The starting design is a 66-residue minibinder of three helices, modelled against a PTS EIIA type-2 domain-containing protein from Alphaproteobacteria.

Target sequence: MKLNEFISLSSIHLNVEADSVKNIFKKISILFSKRDQEKASNILAKLNERERLGSTGVGNGVAIPHTKIIGLKKTQVIFVKLNNAVDFSSADKKKVDLIFSILAPENSQSEHLLILSSISNFLRNKVRIKELREAKDPEKILAIFSNT

Starting binder sequence: MSRREIYEAAKRKLREYKKDLPEGPDGKEIIKALEDLIKSIEEELNNESSAFIALKIASWVVENDI

Predicted structure:
Amino acid sequence: MKLNEFISLSSIHLNVEADSVKNIFKKISILFSKRDQEKASNILAKLNERERLGSTGVGNGVAIPHTKIIGLKKTQVIFVKLNNAVDFSSADKKKVDLIFSILAPENSQSEHLLILSSISNFLRNKVRIKELREAKDPEKILAIFSNT
Amino acid sequence: MSRREIYEAAKRKLREYKKDLPEGPDGKEIIKALEDLIKSIEEELNNESSAFIALKIASWVVENDI
């Protein structure tokens, strides 16, 4: 599955400023909620709750913050590129600048497996990761996601 | 779970899906995606990657973290 099948152009956010995981999650929650403050607050609480169980930093400067949201009808994925890398407590001790964040319905285990496995497969290609870091506009990011 | 336990759990999940195809039209894509994830785990186990990205992601898949 190519990443552009579940990450749209409107879900790609570049040049994001953040100085901590807490600040990242606040911004991600607002992006997912389309600026609905009540929805953003619930998403933020769930992302923080999940992160307390263990870091979602996967290595090589990448994190995959994720949580289940009660009442969500379909899985949502956003991509965020930070201007400056942030400490995410990743096992390889590298700071994170690339973020794939996932909101999932309670009963979507098959879809989550597909999305997570597709992200894992994409991240095997270090050339693609370098291209993401060099890209300056969302259309280029989407084109990179279209090339598995 | 240890890295070996995650790997064995991912293979067990693949066997279960092959016996009872996942619901919906995406069932074949899910099986292929899980096969690709297992290949990535095997490469990480054989090459001692410092990041172990596929193993980390697989731990979430097999533990129903999502």
């Amino acid at each position: 599955m190519k990443l552009n099948e579940f990450i749209s152009l409107s879900s790609i956010h570049l040049n994001v400023e953040a100085d901590s995981v807490k600040n990242i999650f606040k911004k991600i929650s607002i992006l997912f909620s389309k600026r609905d403050q009540e929805k953003a607050s619930n998403i933020l609480a769930k992302l923080n709750e999940r992160e307390r169980l263990g870091s979602t930093g996967v290595g090589n400067g990448v994190a995959i913050p994720h949580t289940k949201i009660i009442g969500l009808k379909k899985t949502q994925v956003i991509f965020v590129k930070l201007n400056n890398a942030v400490d995410f407590s990743s096992a390889d001790k590298k700071k994170v600048d690339l973020i794939f964040s996932i909101l999932a319905p309670e009963n979507s285990q098959s879809e989550h497996l597909l999305i997570l496995s597709s992200i894992s497969n994409f991240l095997r290609n270090k050339v693609r990761i370098k291209e993401l870091r060099e890209a300056k506009d969302p259309e280029k990011i989407l084109a990179i996601f279209s090339n598995t | 779970m240890s890295r070996r336990e995650i790997y064995e759990a991912a293979k067990r999940k693949l066997r279960e899906y092959k016996k009872d195809l996942p619901e919906g039209p995406d069932g074949k894509e899910i099986i292929k995606a899980l096969e690709d994830l297992i290949k990535s785990i095997e490469e990480e186990l054989n090459n001692e990657s410092s990041a172990f990205i596929a193993l980390k992601i697989a731990s979430w898949v097999v533990e129903n973290d999502i």

Every structure and outcome here comes from computation, and none from experiment.

The binder's first two helices lie along a target helix, with binder Y17 and L34 against target L113, and binder S40 and E43 reaching target R124. The third helix sets I53, K56, I57 and W60 against the target's loop around V58 and the surface beside it. At the tail, binder D65 forms a salt bridge with target R50, and binder I66 rests on target H66, H112 and L116. Each candidate is compared with the template, the best design so far.

Binder I57, in the third helix, packs against target I64, L116 and S120. After I57N, does predicted binding go down? Yes, it goes down sharply. The asparagine stays against target L116 and hydrogen-bonds to its backbone, but gives up the other two partners. A polar amide is probably a poor substitute for hydrocarbon in this largely nonpolar spot.

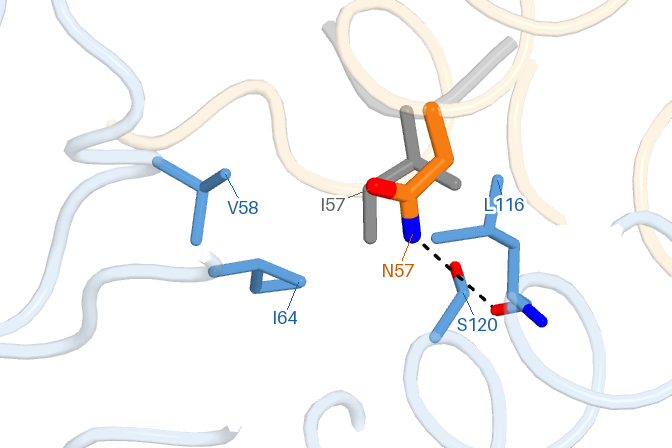
I57N beside target V58, I64, L116 and S120, with the old side chain gray, the new one orange and target residues blue. Here and below, any dashes link polar atoms that lie close in one sampled model; the description keeps to bonds found in a majority of the models.

Binder K13, in the first helix, grazes target L113, while A33 and L34, in the second, lie on target L114 and L113 respectively. Is K13V+A33L+L34A predicted to bind more strongly? No, it appears to bind far more weakly. The model finds no reliable placement for this candidate, so contacts cannot explain the result or single out a change.

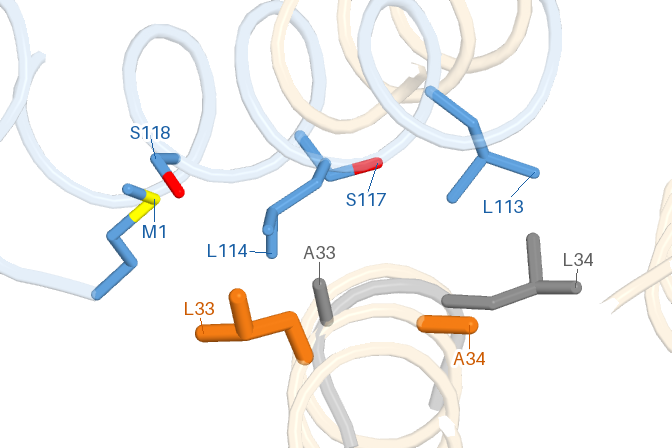
A33L+L34A, overlaid on the template's pose, near target L113, L114, S117 and S118.

Binder L37, in the second helix, only brushes target S117 and S120. Does L37S sacrifice predicted binding strength? Yes, a great deal. The serine hydrogen-bonds to target N121 and the backbone of S117, yet these bonds do not compensate. The leucine may matter because it fills space between the binder's helices and the target.

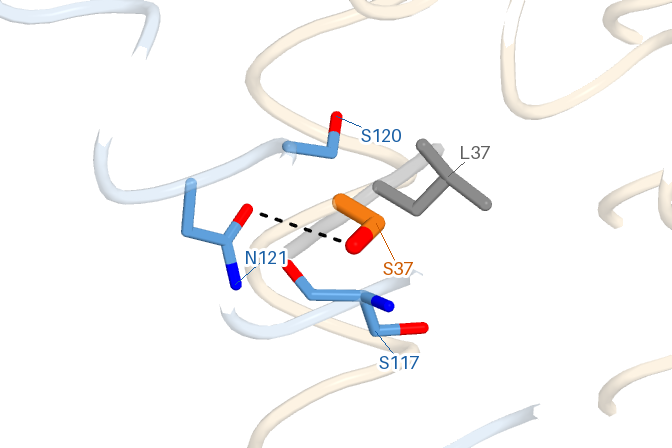
L37S with target S117, S120 and N121.

Binder A33 sits against target L114. With A33S, does modelled binding fall? No, it stays level. Serine keeps the same contact, probably because it is nearly as small as alanine. The template is unchanged.

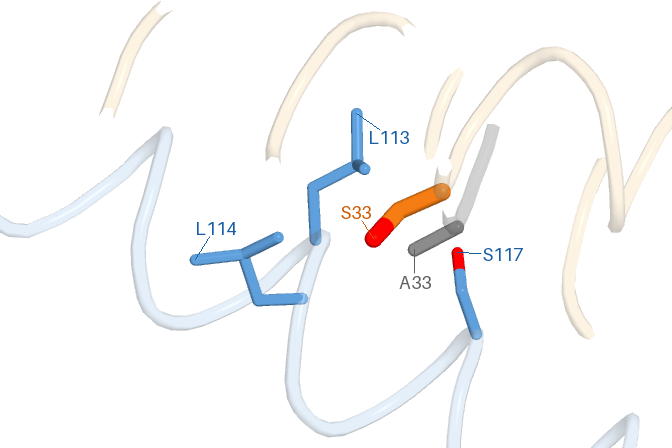
A33S with target L113, L114 and S117.

Binder E23, in the loop after the first helix, makes only glancing contact with target S110. Is the E23N variant expected to bind more strongly? No, it appears comparable and is not kept. The asparagine has no lasting partner on the target, suggesting that this edge position contributes little.

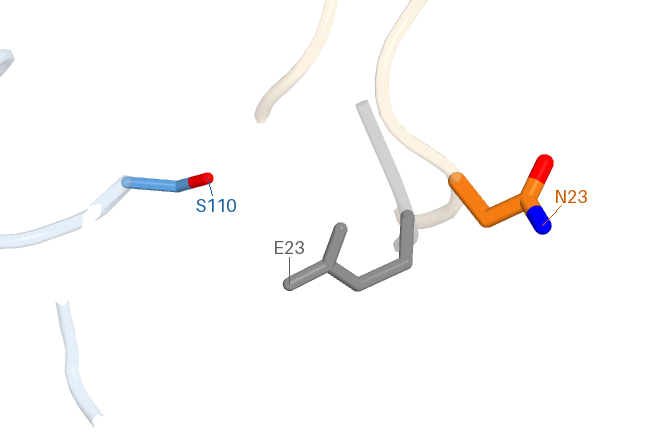
E23N near target S110.

Binder Y17 leans on target L113, binder S40 hydrogen-bonds to target R124, and binder I66 meets target H66, H112 and L116. Does Y17S+S40W+I66Y cost predicted strength? Yes, the loss is large. Binder S17 leaves the target, W40 spreads over target S120, L123 and R124, and Y66 shifts to target K68, Q109 and H112. Binder I57 also loses target L116. Less cover on the two target leucines may be responsible, though the changes cannot be separated.

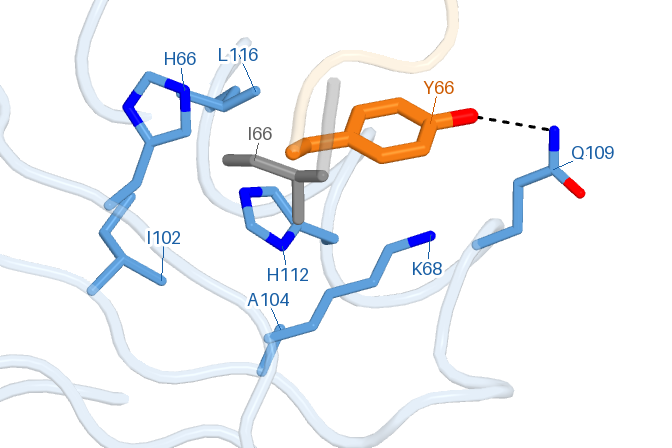
I66Y among target H66, K68, Q109, H112 and L116.

Binder W60, in the third helix, packs against target T56, V58, I64 and H66. After W60F, does computed binding drop? No, it goes up instead, and this candidate becomes the template. Phenylalanine trades target I64 for L116 and keeps the other partners. Binder I57 now reaches target V58, and the backbone of binder A33 hydrogen-bonds to target S117, although binder S40 loses its bond to target R124. The smaller ring plausibly lets the binder settle more snugly.

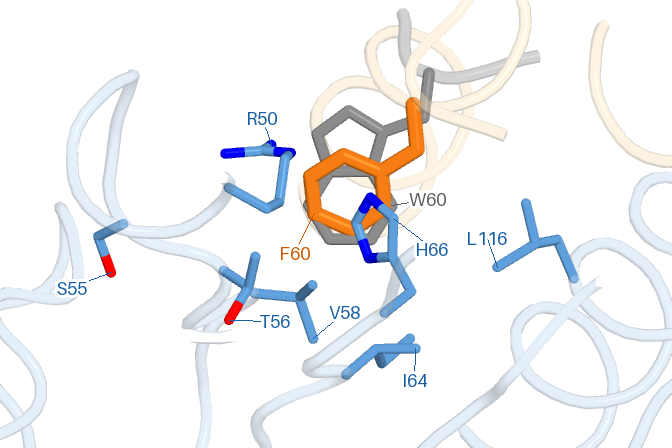
W60F with target T56, V58, I64, H66 and L116.

In this template, binder I30 in the second helix contacts target S110 and L114, and loop residue S49 has no steady partner. Binder I66 lies on target H66 and H112, with a backbone hydrogen bond to the latter. Is I30S+S49E+I66W predicted to bind more strongly? Yes, it appears to, and all three changes join W60F in the template. Binder S30 only skims the target and E49 stays free, but W66 nestles among target H66, T67, K68, I102, A104, H112 and L116. A broad ring filling this pocket is the likeliest explanation, though no candidate tests it alone.

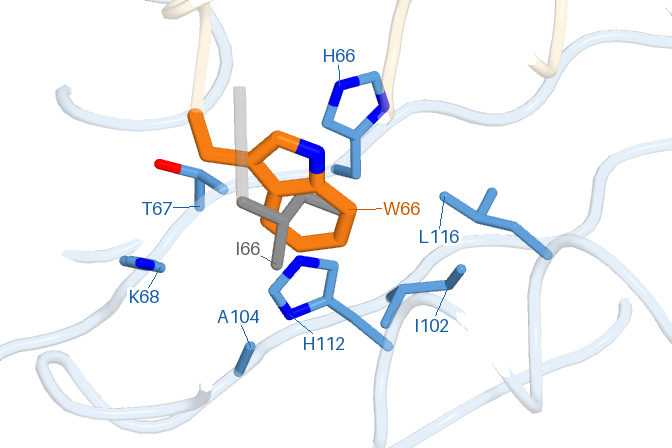
I66W with target H66, T67, K68, I102, A104, H112 and L116.

Binder D36, in the second helix, hydrogen-bonds to target N121, loop residue F52 makes no regular contact, and binder I53 covers target V58 and G59. Does D36N+F52H+I53V give up predicted strength? No, strength is preserved, and the template stands. Binder N36 merely grazes target S117, H52 stays clear, and V53 keeps both partners while adding target L123. The bond to N121 seems dispensable, at least in this combination.

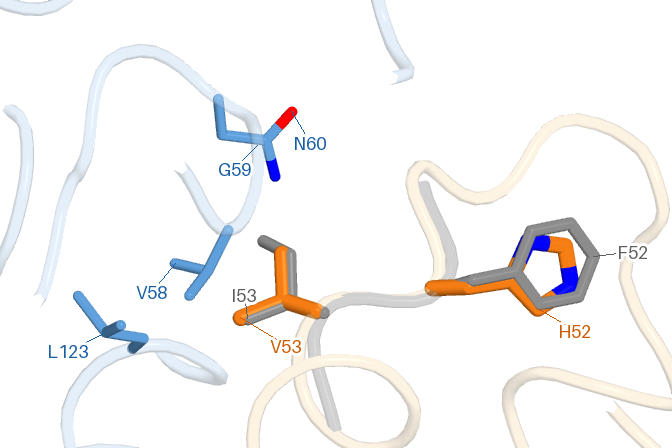
I53V+F52H near target V58, G59, N60 and L123.

Binder R4, early in the first helix, lies away from the interface. Does R4Q lower modelled binding? No, it stays level, and the change is not adopted. Glutamine is equally out of reach, and both polar side chains suit a position presumably facing water.

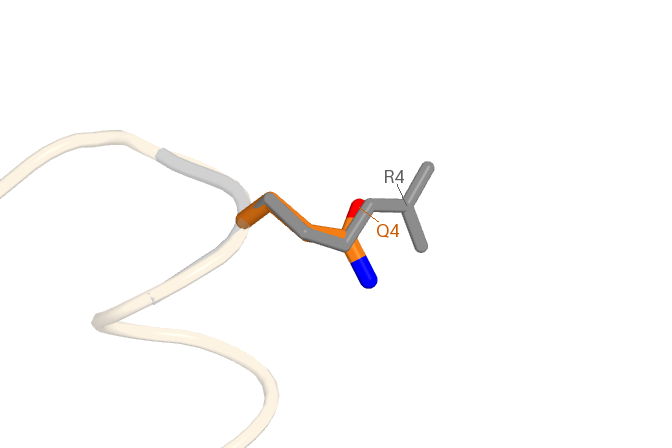
R4Q, with no target residue near enough to be drawn.

Binder I53 begins the third helix, against target V58 and G59. Is I53V alone predicted to bind more strongly? No, it appears comparable, so isoleucine stays. Valine holds the same contacts with one carbon fewer, which suggests that either branched nonpolar side chain serves here.

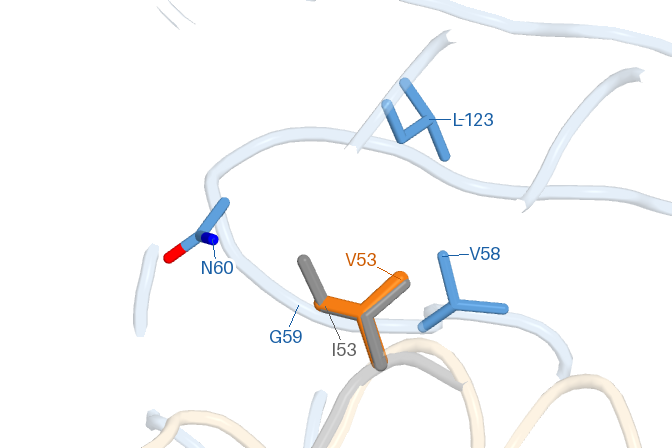
I53V beside target V58, G59, N60 and L123.

Binder loop residue D26 rests on target L114, near the like charge of target E111. In the tail, binder N64 is free, while D65 holds target R50 through a salt bridge and a backbone hydrogen bond. Does D26I+N64L+D65F sacrifice predicted strength? Yes, strength falls. Binder I26 contacts target S110 and L114, and the tail rearranges, putting L64 on target H66, K68 and H112 and F65 on target Q109 and L113. Binder E63 takes over the salt bridge, but binder F60 loses target L116. The rearrangement may cost more than the added nonpolar contact returns.

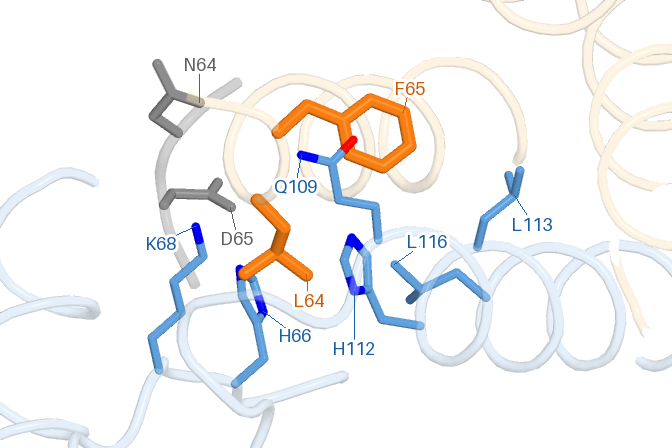
N64L+D65F near target H66, K68, Q109, H112 and L113, with the template overlaid on the candidate's pose.

Binder V61, in the third helix, touches target L113, whereas R4 and N64 have no steady partners. With R4Q+V61I+N64L, does expected binding decline? Yes, it goes down. Binder Q4 remains distant, I61 adds target L116, and L64 meets target R50, while binder A33 slips off target L113. Since R4Q alone makes little difference, crowding at position 61 or an altered tail is the more plausible cause.

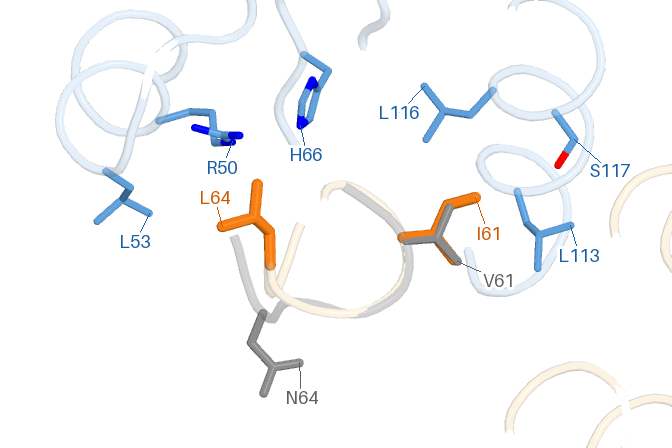
V61I+N64L with target R50, H66, L113 and L116.

Binder K56, in the third helix, lies along target V58 and hydrogen-bonds to the backbone of target S55. Is the K56L variant predicted to bind more strongly? No, it appears to bind much more weakly. Leucine still packs on V58 but cannot make the hydrogen bond, and binder I57 loses its own contact with V58. Lysine likely fits because its carbon chain covers the valine while its amine anchors the target loop.

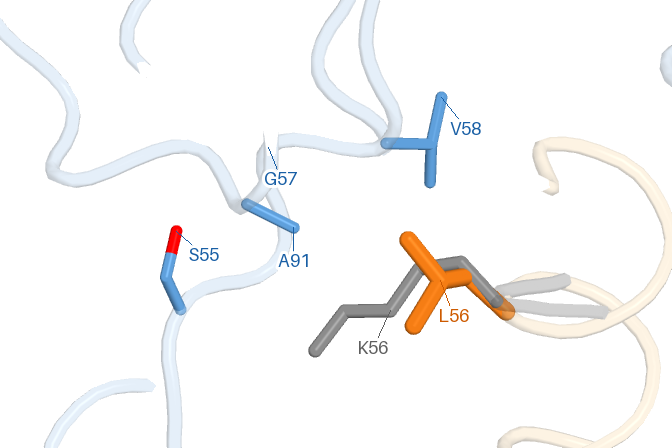
K56L with target S55, G57, V58 and A91.

Binder S30 skims target S110, L113 and L114, binder I57 packs on target V58, I64, L116 and S120, and binder D65 pairs with target R50. Does S30I+I57W+D65E cost computed strength? Yes, heavily. Binder I30 contacts target L114 and W57 extends to target I119 and L123, but E65 leaves the target despite keeping the charge. Binder A33 also comes off target L113 and L114. The bulky tryptophan may wedge the surfaces apart, and the lost salt bridge could contribute too.

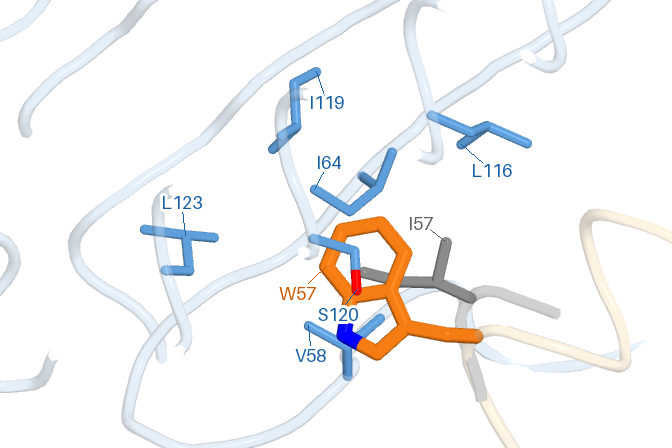
I57W among target V58, I64, L116, I119, S120 and L123.

Along the binder's second helix, G27 brushes target S110, E29 rests on target L114, and S40 lightly touches target S120, N121 and R124. After G27D+E29N+S40P, does predicted binding go down? Yes, steeply. Binder D27 has no steady partner, N29 keeps target L114, and P40 packs on target R124. Binder A33 loses its backbone bond to target S117. Proline lacks the amide hydrogen that a helix relies on, so distortion is a reasonable, though untested, explanation.

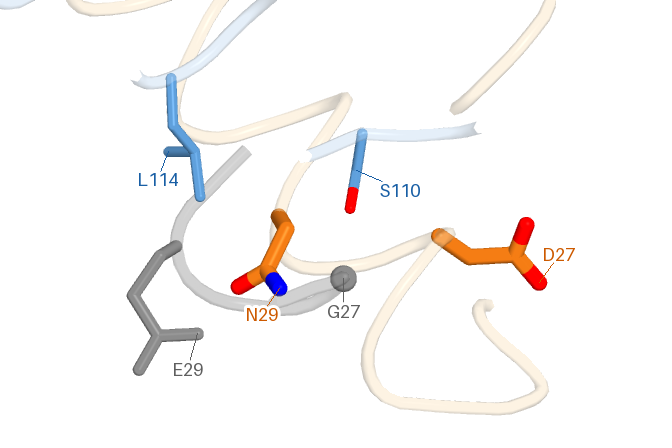
G27D+E29N near target S110 and L114.

Binder E29 lies on target L114, binder K56 engages target S55 and V58, and binder D65 bridges to target R50. Is E29L+K56Y+D65A modelled to bind more strongly? No, it appears far weaker. Binder L29 keeps target L114, and Y56 packs on target V58 and A91 without the S55 bond. Binder A65 retains the backbone bond to target R50 but cannot form a salt bridge. Losing the lysine may be enough, judging by K56L, though the other changes may add to it.

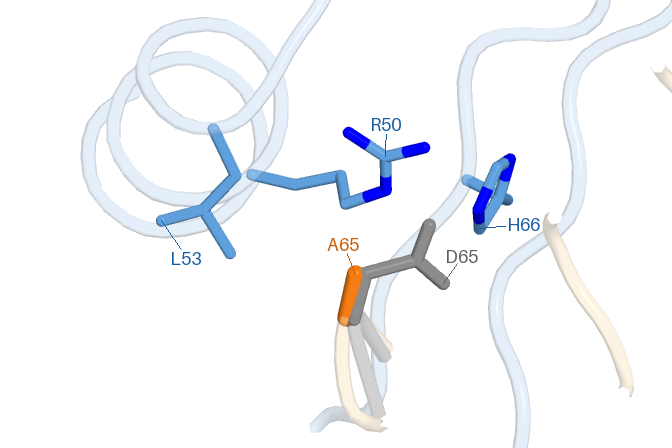
D65A with target R50, L53 and H66.

Binder E43, in the second helix, just reaches target R124, loop residue A51 grazes target V58 and D92, and binder F60 packs on target T56, V58, H66 and L116. Does E43P+A51E+F60Y sacrifice predicted strength? Yes, by a wide margin. Binder P43 leaves the target, E51 meets target A91, and Y60 hydrogen-bonds to the backbone of target S55 but loses T56. Binder A33 loses its contacts with target L113, L114 and S117. A helix disturbed by proline could explain this, so the tyrosine cannot be judged separately.

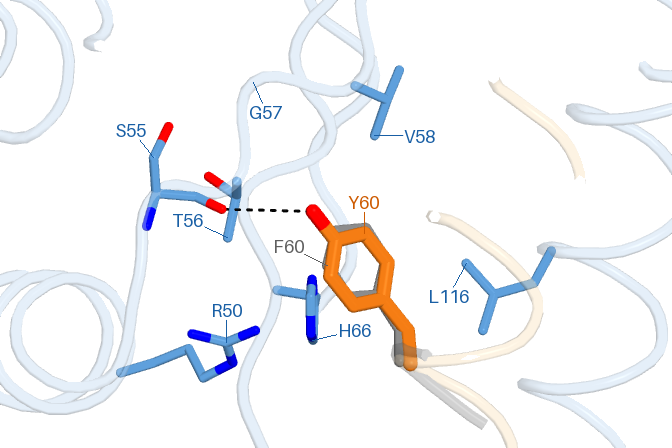
F60Y with target S55, T56, V58, H66 and L116.

The best design overall carries I30S+S49E+W60F+I66W. It is predicted to bind more strongly than the starting design, with a confidently modelled interface.

Final binder sequence: MSRREIYEAAKRKLREYKKDLPEGPDGKESIKALEDLIKSIEEELNNEESAFIALKIASFVVENDW

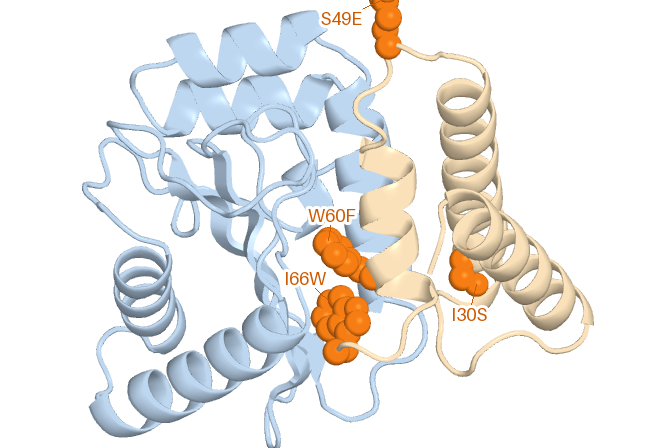
The whole final complex, with the target pale blue, the binder pale orange and the side chains that differ from the start as orange spheres.

The predictions favor a binder that covers target V58, I64, L113 and L116 with well-sized nonpolar side chains. On the binder, single changes support isoleucine over asparagine at 57, phenylalanine over tryptophan at 60, leucine over serine at 37, and lysine over leucine at 56, where the amine can reach the backbone of target S55. Binder position 33 accepts alanine or serine, and 53 accepts isoleucine or valine, while 4 and 23 tolerate the polar replacements tried.

Combined changes give less certain support to tryptophan at binder position 66, in the pocket by target H66, I102 and H112, and to aspartate at 65, facing target R50. They also favor leaving binder Y17, L34 and V61 against target L113. The predictions argue against trading nonpolar packing for new hydrogen bonds and, more tentatively, against extra bulk at binder position 57, leucine at 64 and proline in the second helix.